# Side-chain substitutions in a minibinder against a Eubacteriales serine kinase

The site on this serine kinase from Eubacteriales mixes exposed hydrophobic side chains with charged residues and backbone groups that can form hydrogen bonds. A binder has to cover the nonpolar surface while compensating any polar group that it takes out of water. Here a 72-residue minibinder meets the site mainly through its second and third helices.

Target sequence: MITKTISLNTIVDVKEFVNIVARYDFEVDLVSGRYHIDGKSIMGIFSLDLSKPIKMEIHSDDCDAFLKEIQRFIVE

Starting binder sequence: SPRGRRLARILRAAADEAARMGKDVIARSLRRAIESSGGEADEEFAREFFDEFKREVPDFPPEVIEEFERAS

The predicted pose of the binder on its target:
């Protein structure tokens, strides 16, 4: 499992992120506080406070291509 | 674009209804994302949002959904 911190601000950000996640077969979870939601779920994403960085949990050790595609959403 | 602004108005109406149903975080986050997008939305996002929203809230007022379908 690999973790990154991301930021999603606009409708386009959310749409692009979900479309990317949907092309991969491993699970991607978004975590904020005690909430864990499916990174493929638009309503799940909007149930999080998007004004804050979001922790992303990638359930694969082989995800370099995915990480390159979502690199613009990654924050420190 | 006129279409992007029309879709954003429809999504804001959905956010208003979500707030009336007690889904305050969804309403707030959606409104913020629309504002951050310059008051415009695209059809692919709106379709996916309404597809999920219909599934989660089957009694959602049909007027907003019908307006989206006419706009798409």

All structures and binding effects described here are computed predictions, and none is an experimental finding. Each design makes one substitution in the working design, meaning the best binder so far, and is compared with it.

## 1. Design E48P

E48P puts proline into binder helix 3, replacing a glutamate that rests against target I42. The predicted verdict is a loss, and the starting binder remains the working design. The variant cannot be placed reliably on the target, so its contacts are unknown. Proline lacks the amide hydrogen that a helix uses for backbone hydrogen bonding, and it probably distorts this stretch.

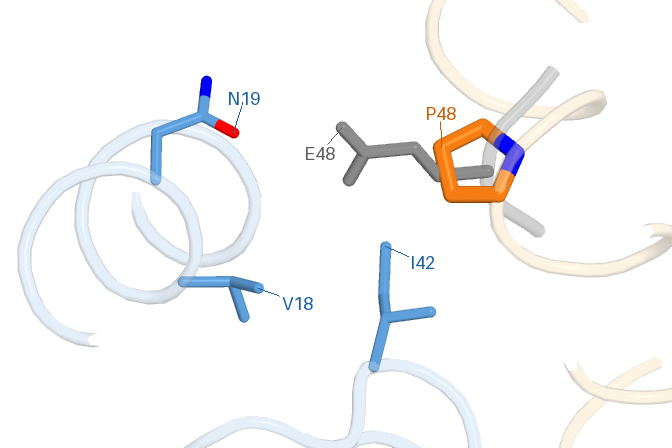
Binder substitution E48P, with the old side chain in gray, the new one in orange, and target V18, N19 and I42 in blue. The close-ups each come from a single predicted structure, whose polar contacts are dashed; only those that persist from model to model count as bonds in the text.

## 2. Design E52W

Binder E52, in helix 3, lies against target S41, I42 and M43, hydrogen bonding to S41 and to the backbone of the other two. Replacing it with tryptophan is flagged as probably looser in predicted binding than the working design, and E52W is dropped. No dependable bound structure emerges. A carboxylate suits the backbone amides exposed at the start of a target helix, whereas a bulky indole cannot accept hydrogen bonds in the same way, which may explain the loss.

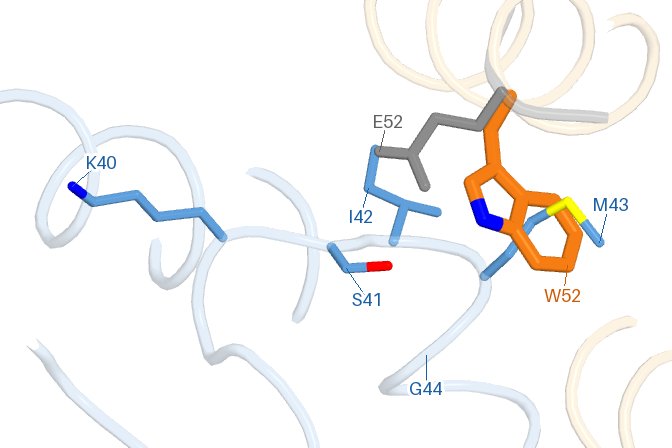
E52W overlaid on the earlier design's pose, with target S41, I42 and M43.

## 3. Design R32H

R32H exchanges an arginine in binder helix 2, which touches target S51, for histidine. The variant is predicted to bind the target worse and is not kept. Its position on the target is uncertain. The short, rigid imidazole may fit poorly beside this target loop, but the arginine's modest contact does not establish a cause.

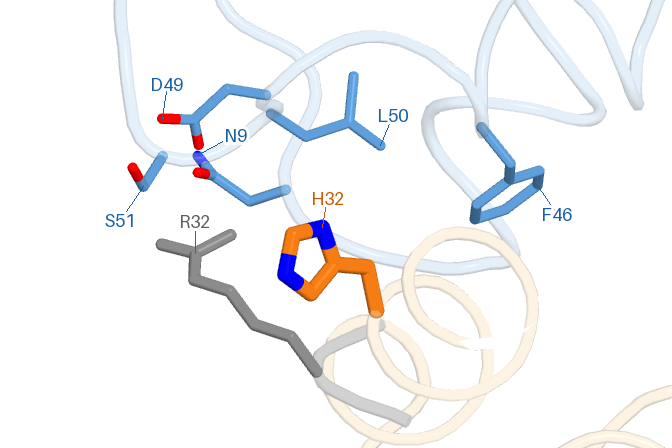
R32H superimposed on the earlier design's pose, near target N9, L50 and S51.

## 4. Design S36N

Binder S36, in helix 2, contacts target T10, and S36N replaces its hydroxyl with an amide. The variant shows improved binding in the prediction and becomes the working design. N36 keeps the T10 contact, reaches target N9 and hydrogen bonds to its backbone. The slightly longer polar side chain appears to bridge a gap that serine does not.

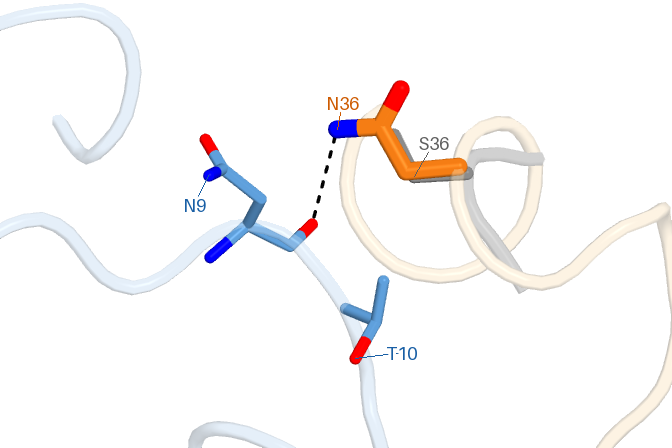
S36N beside target N9 and T10.

## 5. Design E40I

E40I places isoleucine in the binder loop between helices 2 and 3, where glutamate only grazes target I11. The computed verdict is a large loss, so E40 stays. The variant has no trustworthy binding geometry, and so slight an original contact does not explain the effect. One possibility is that a hydrophobic, β-branched residue disfavors the loop shape that aligns the two helices.

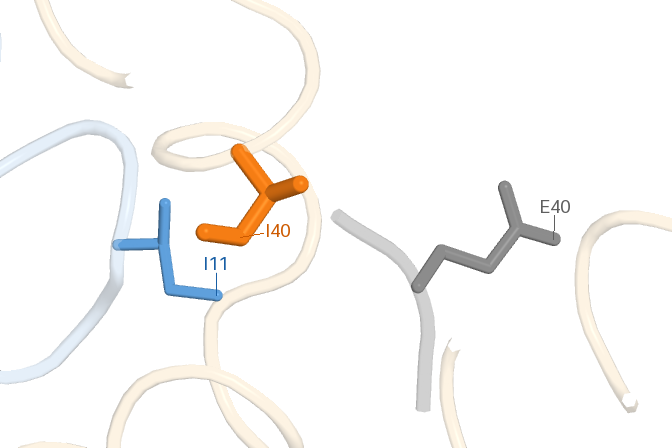
E40I laid onto the earlier design's pose, with target I11.

## 6. Design S29D

Binder S29, in helix 2, sits against target F46 and L50 and hydrogen bonds to the backbone of target L48. Aspartate here is flagged as probably much looser in modelled binding, and S29D is discarded. The prediction does not settle on a bound arrangement. The likely problem is a charge forced into a close, partly nonpolar space, where aspartate also cannot donate a hydrogen bond as serine can.

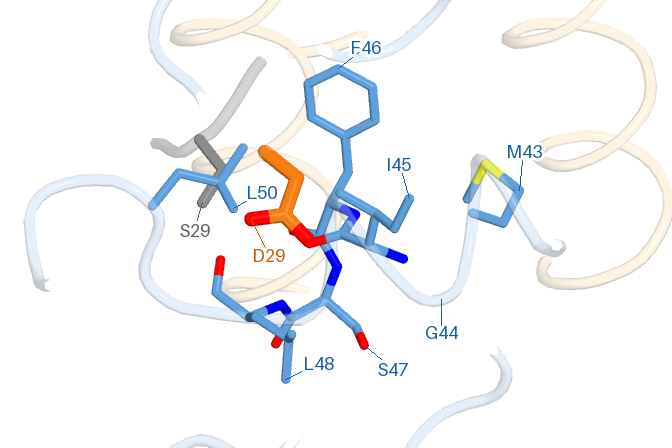
S29D overlaid on the earlier design's pose, among target residues including F46, S47, L48 and L50.

## 7. Design E52I

E52I substitutes isoleucine for the binder glutamate that hydrogen bonds to target S41 and the backbone of I42 and M43. The variant is expected to bind the target far worse, and E52 is retained. Its contacts cannot be assigned with confidence. Although target I42 and M43 have nonpolar side chains, neither isoleucine nor tryptophan serves here, suggesting that the hydrogen bonds matter more than added hydrophobic surface.

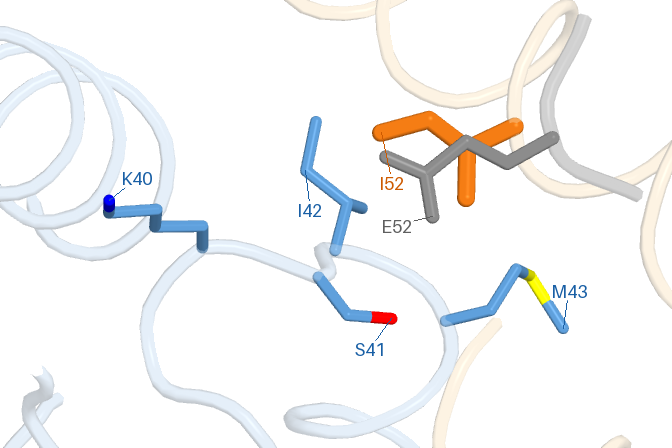
E52I superimposed on the earlier design's pose, with target K40, S41, I42 and M43.

## 8. Design V25Q

V25Q introduces glutamine into binder helix 2, where valine contacts target S47 and L48. The variant shows stronger predicted binding, and V25Q joins S36N in the working design. Q25 preserves both contacts and extends to target D49. A longer, neutral polar side chain plausibly suits this loop, and glutamine also favors a helix more than valine does.

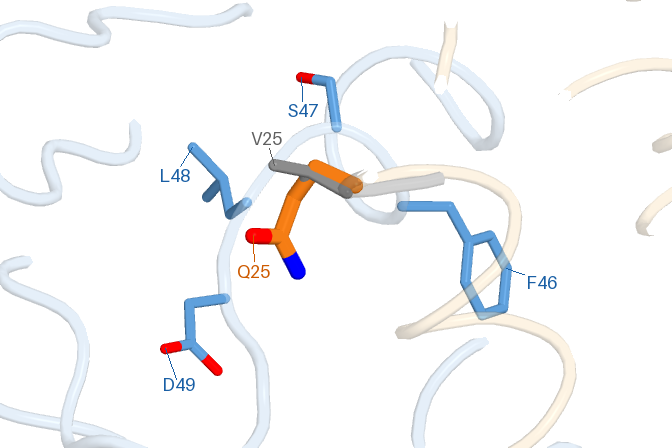
V25Q alongside target F46, S47, L48 and D49.

## 9. Design Q25E

Q25E turns the binder amide lying against target S47, L48 and D49 into a carboxylate of nearly the same size. The predicted verdict is a loss, so Q25 stays. E25 touches the same residues and adds a hydrogen bond to the backbone of target D49, but it brings its negative charge close to that aspartate. Binder R32 also loses a hydrogen bond to the backbone of target L50. Repulsion, perhaps together with that lost bond, seems to outweigh the new interaction.

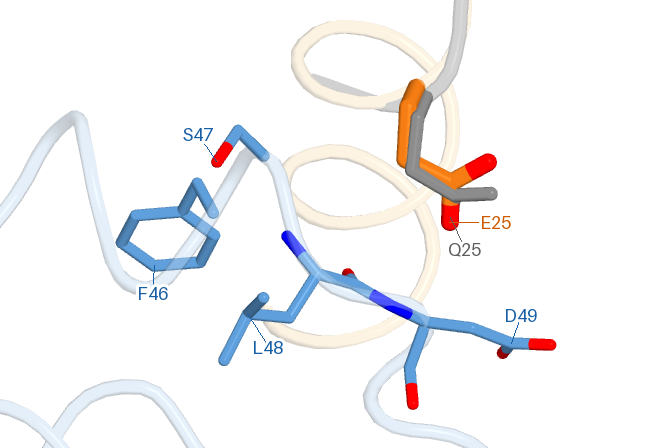
Q25E with target F46, S47, L48 and D49.

## 10. Design E48M

E48M puts methionine into binder helix 3, in place of the glutamate that contacts target I42. The prediction flags it as probably tighter than the working design, and it is carried forward. M48 touches target K15, V18 and N19 as well as I42. Nearby, binder E44 gains a hydrogen bond to target N19, and binder F45 gains contact with target V14. The flexible, nonpolar side chain probably fills space between the two target helices while, unlike proline, supporting its own helix.

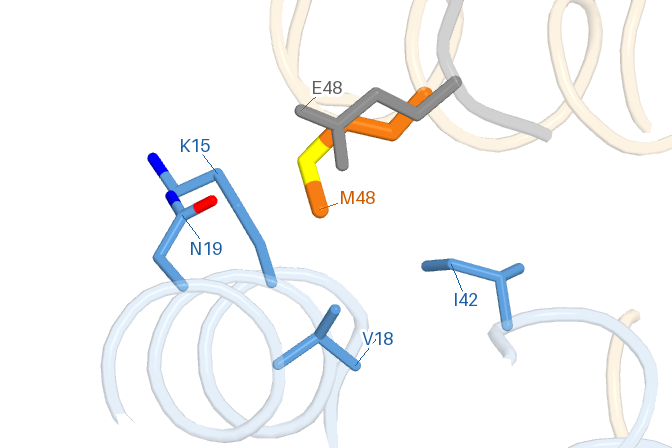
E48M facing target K15, V18, N19 and I42.

## 11. Design A18L

A18L enlarges an alanine in binder helix 1 that has no persistent contact with the target. The variant is predicted to bind the target better and becomes the working design. L18 makes no lasting contact either. Elsewhere, binder A33 gains contact with target T10, while binder E52 no longer packs against target M43. These shifts do not clearly explain the gain; leucine may improve the binder's internal packing and so adjust the helices that face the target.

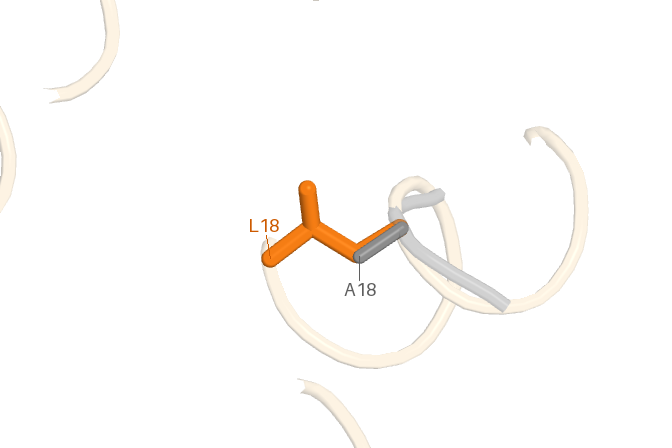
A18L in the binder, with no target residue near enough to be drawn.

## 12. Design E44Y

Binder E44, in helix 3, forms a salt bridge with target K15 and a hydrogen bond with target N19. The E44Y variant shows essentially unchanged computed binding, and the working design keeps E44. Y44 lies against both residues and still hydrogen bonds to N19, but the salt bridge is gone, and binder M48 loses its contacts with K15 and N19. The ring's packing may roughly repay what it displaces.

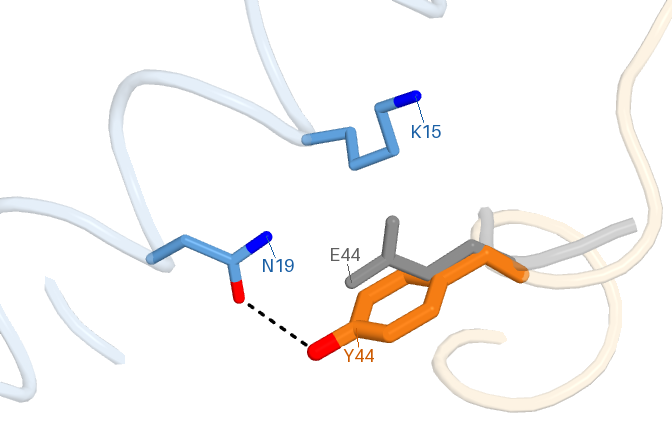
E44Y next to target K15 and N19.

## 13. Design R32T

R32T shortens the binder arginine that, in the working design, touches target S51 and hydrogen bonds to the backbone of target L50. The predicted verdict is neutral, and R32 stays. T32 only brushes target N9, and binder A33 loses contact with target T10. The arginine's contacts thus appear dispensable, so the earlier loss with histidine more likely reflects something particular to that residue.

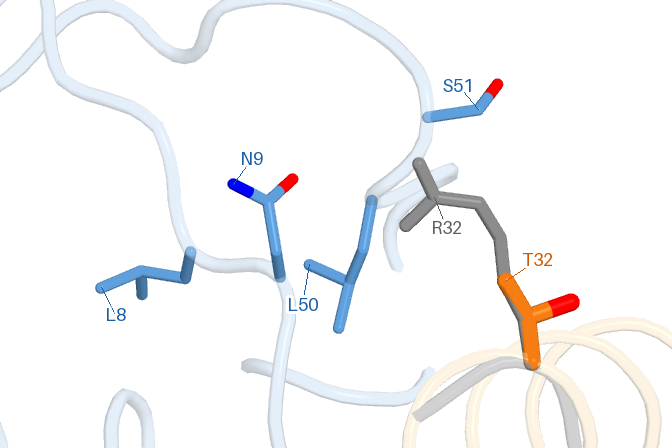
R32T with target L8, N9, L50 and S51.

## 14. Design E40K

E40K reverses the charge of the binder loop residue that makes marginal contact with target I11. Its predicted binding is probably indistinguishable from that of the working design, and it is not adopted. K40 is just as peripheral, and the contact between binder A33 and target T10 disappears. Since either charge is tolerated, isoleucine's branching or hydrophobicity is the likelier source of its penalty here.

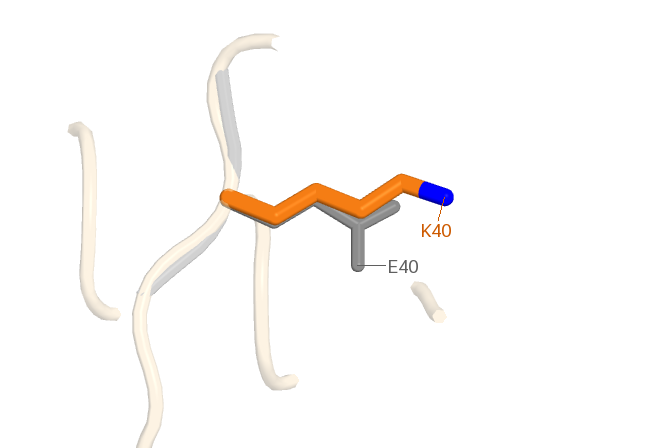
E40K in the binder, with no target residue within drawing distance.

## 15. Design S29I

S29I places isoleucine where the binder serine nestles against target F46 and L50 and hydrogen bonds to the backbone of F46 and L48. The variant is predicted to bind the target far worse and is set aside. No reliable complex is obtained. Isoleucine and aspartate differ in polarity, yet both are larger than serine and lack its hydroxyl, which suggests that this position needs a small hydrogen bond donor.

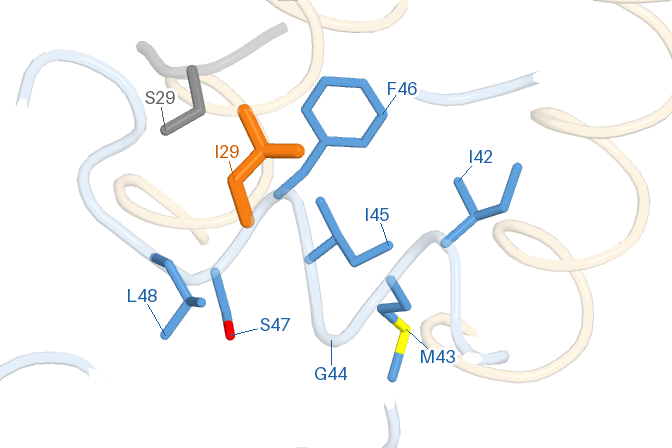
S29I laid onto the earlier design's pose, near target M43, F46, S47 and L48.

## 16. Design F45D

Binder F45, in helix 3, contacts target I11, V14, K15, I42 and F46. The F45D variant shows greatly reduced binding in the prediction, so F45 stays. D45 touches only I11 and K15, forming a salt bridge with the lysine, while binder D42 loses its own bridge and contact there. Binder L30 also parts from target F46, although binder I26 gains contact with target M43, and binder F49 with target I11 and I42. These rearrangements apparently cannot make up for exchanging an aromatic ring for a charge on a hydrophobic patch.

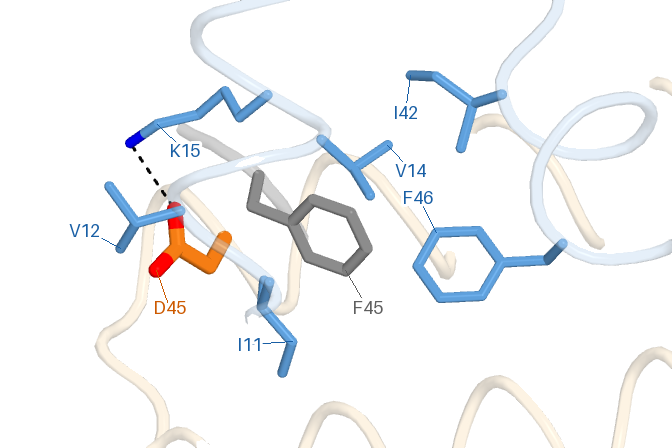
F45D among target I11, V14, K15, I42 and F46.

## 17. Design I26Y

I26Y introduces tyrosine into binder helix 2, where isoleucine rests against target F46 and S47. The computed verdict is a loss, and I26 is retained. Y26 keeps F46 and reaches target M43, but both it and binder Q25 lose contact with target S47. The larger ring probably disturbs the fit of this part of the helix.

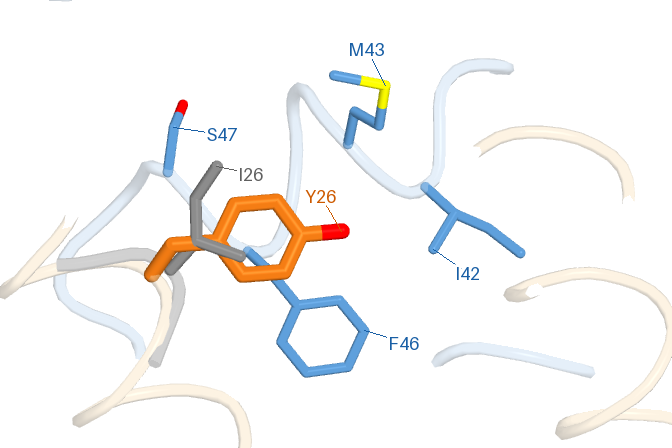
I26Y with target I42, M43, F46 and S47.

## The final design

The best design overall is A18L/V25Q/S36N/E48M. It is predicted to bind far better than the starting binder, and its interface is modelled with confidence.

Final binder sequence: SPRGRRLARILRAAADELARMGKDQIARSLRRAIENSGGEADEEFARMFFDEFKREVPDFPPEVIEEFERAS

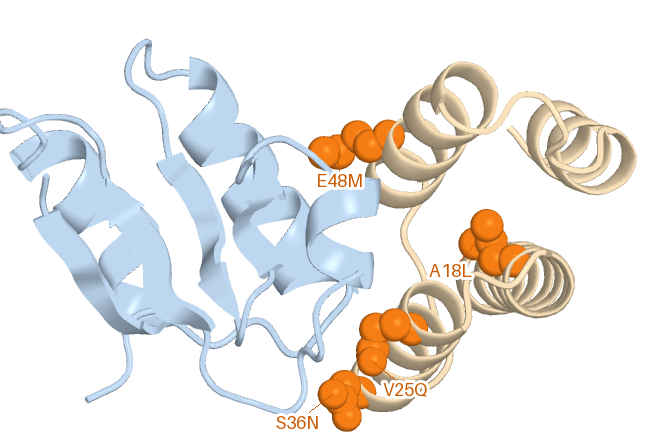
The whole final complex, with the target in pale blue, the binder in pale orange, and side chains that differ from the start as orange spheres.

## What this target wants from a binder

The predictions favor a hydrophobic center with closely fitted polar groups around it. A large nonpolar side chain, here binder F45, covers the patch formed by target I11, V14, I42 and F46, and M48 extends that cover toward target V18. Binder I26, L30 and A33 surround target F46. The polar positions most sensitive to change at the interface engage the target backbone: binder position 29 favors a small hydroxyl beside target F46 and L48, and position 52 a carboxylate beside target S41, I42 and M43.

At the rim, the predictions favor neutral amides, with binder N36 reaching target N9 and Q25 reaching target D49. Leucine is preferred to alanine at binder position 18, apparently for indirect reasons. Binder positions 32, 40 and 44 allow some freedom, accepting threonine, lysine and tyrosine respectively without a clear gain.

The changes to avoid in the binder are a larger side chain at 29, a hydrophobic one at 52, a carboxylate at 45 and isoleucine in the loop at 40. Proline at 48, histidine at 32, tyrosine at 26 and a negative charge at 25, next to target D49, are also predicted to weaken binding.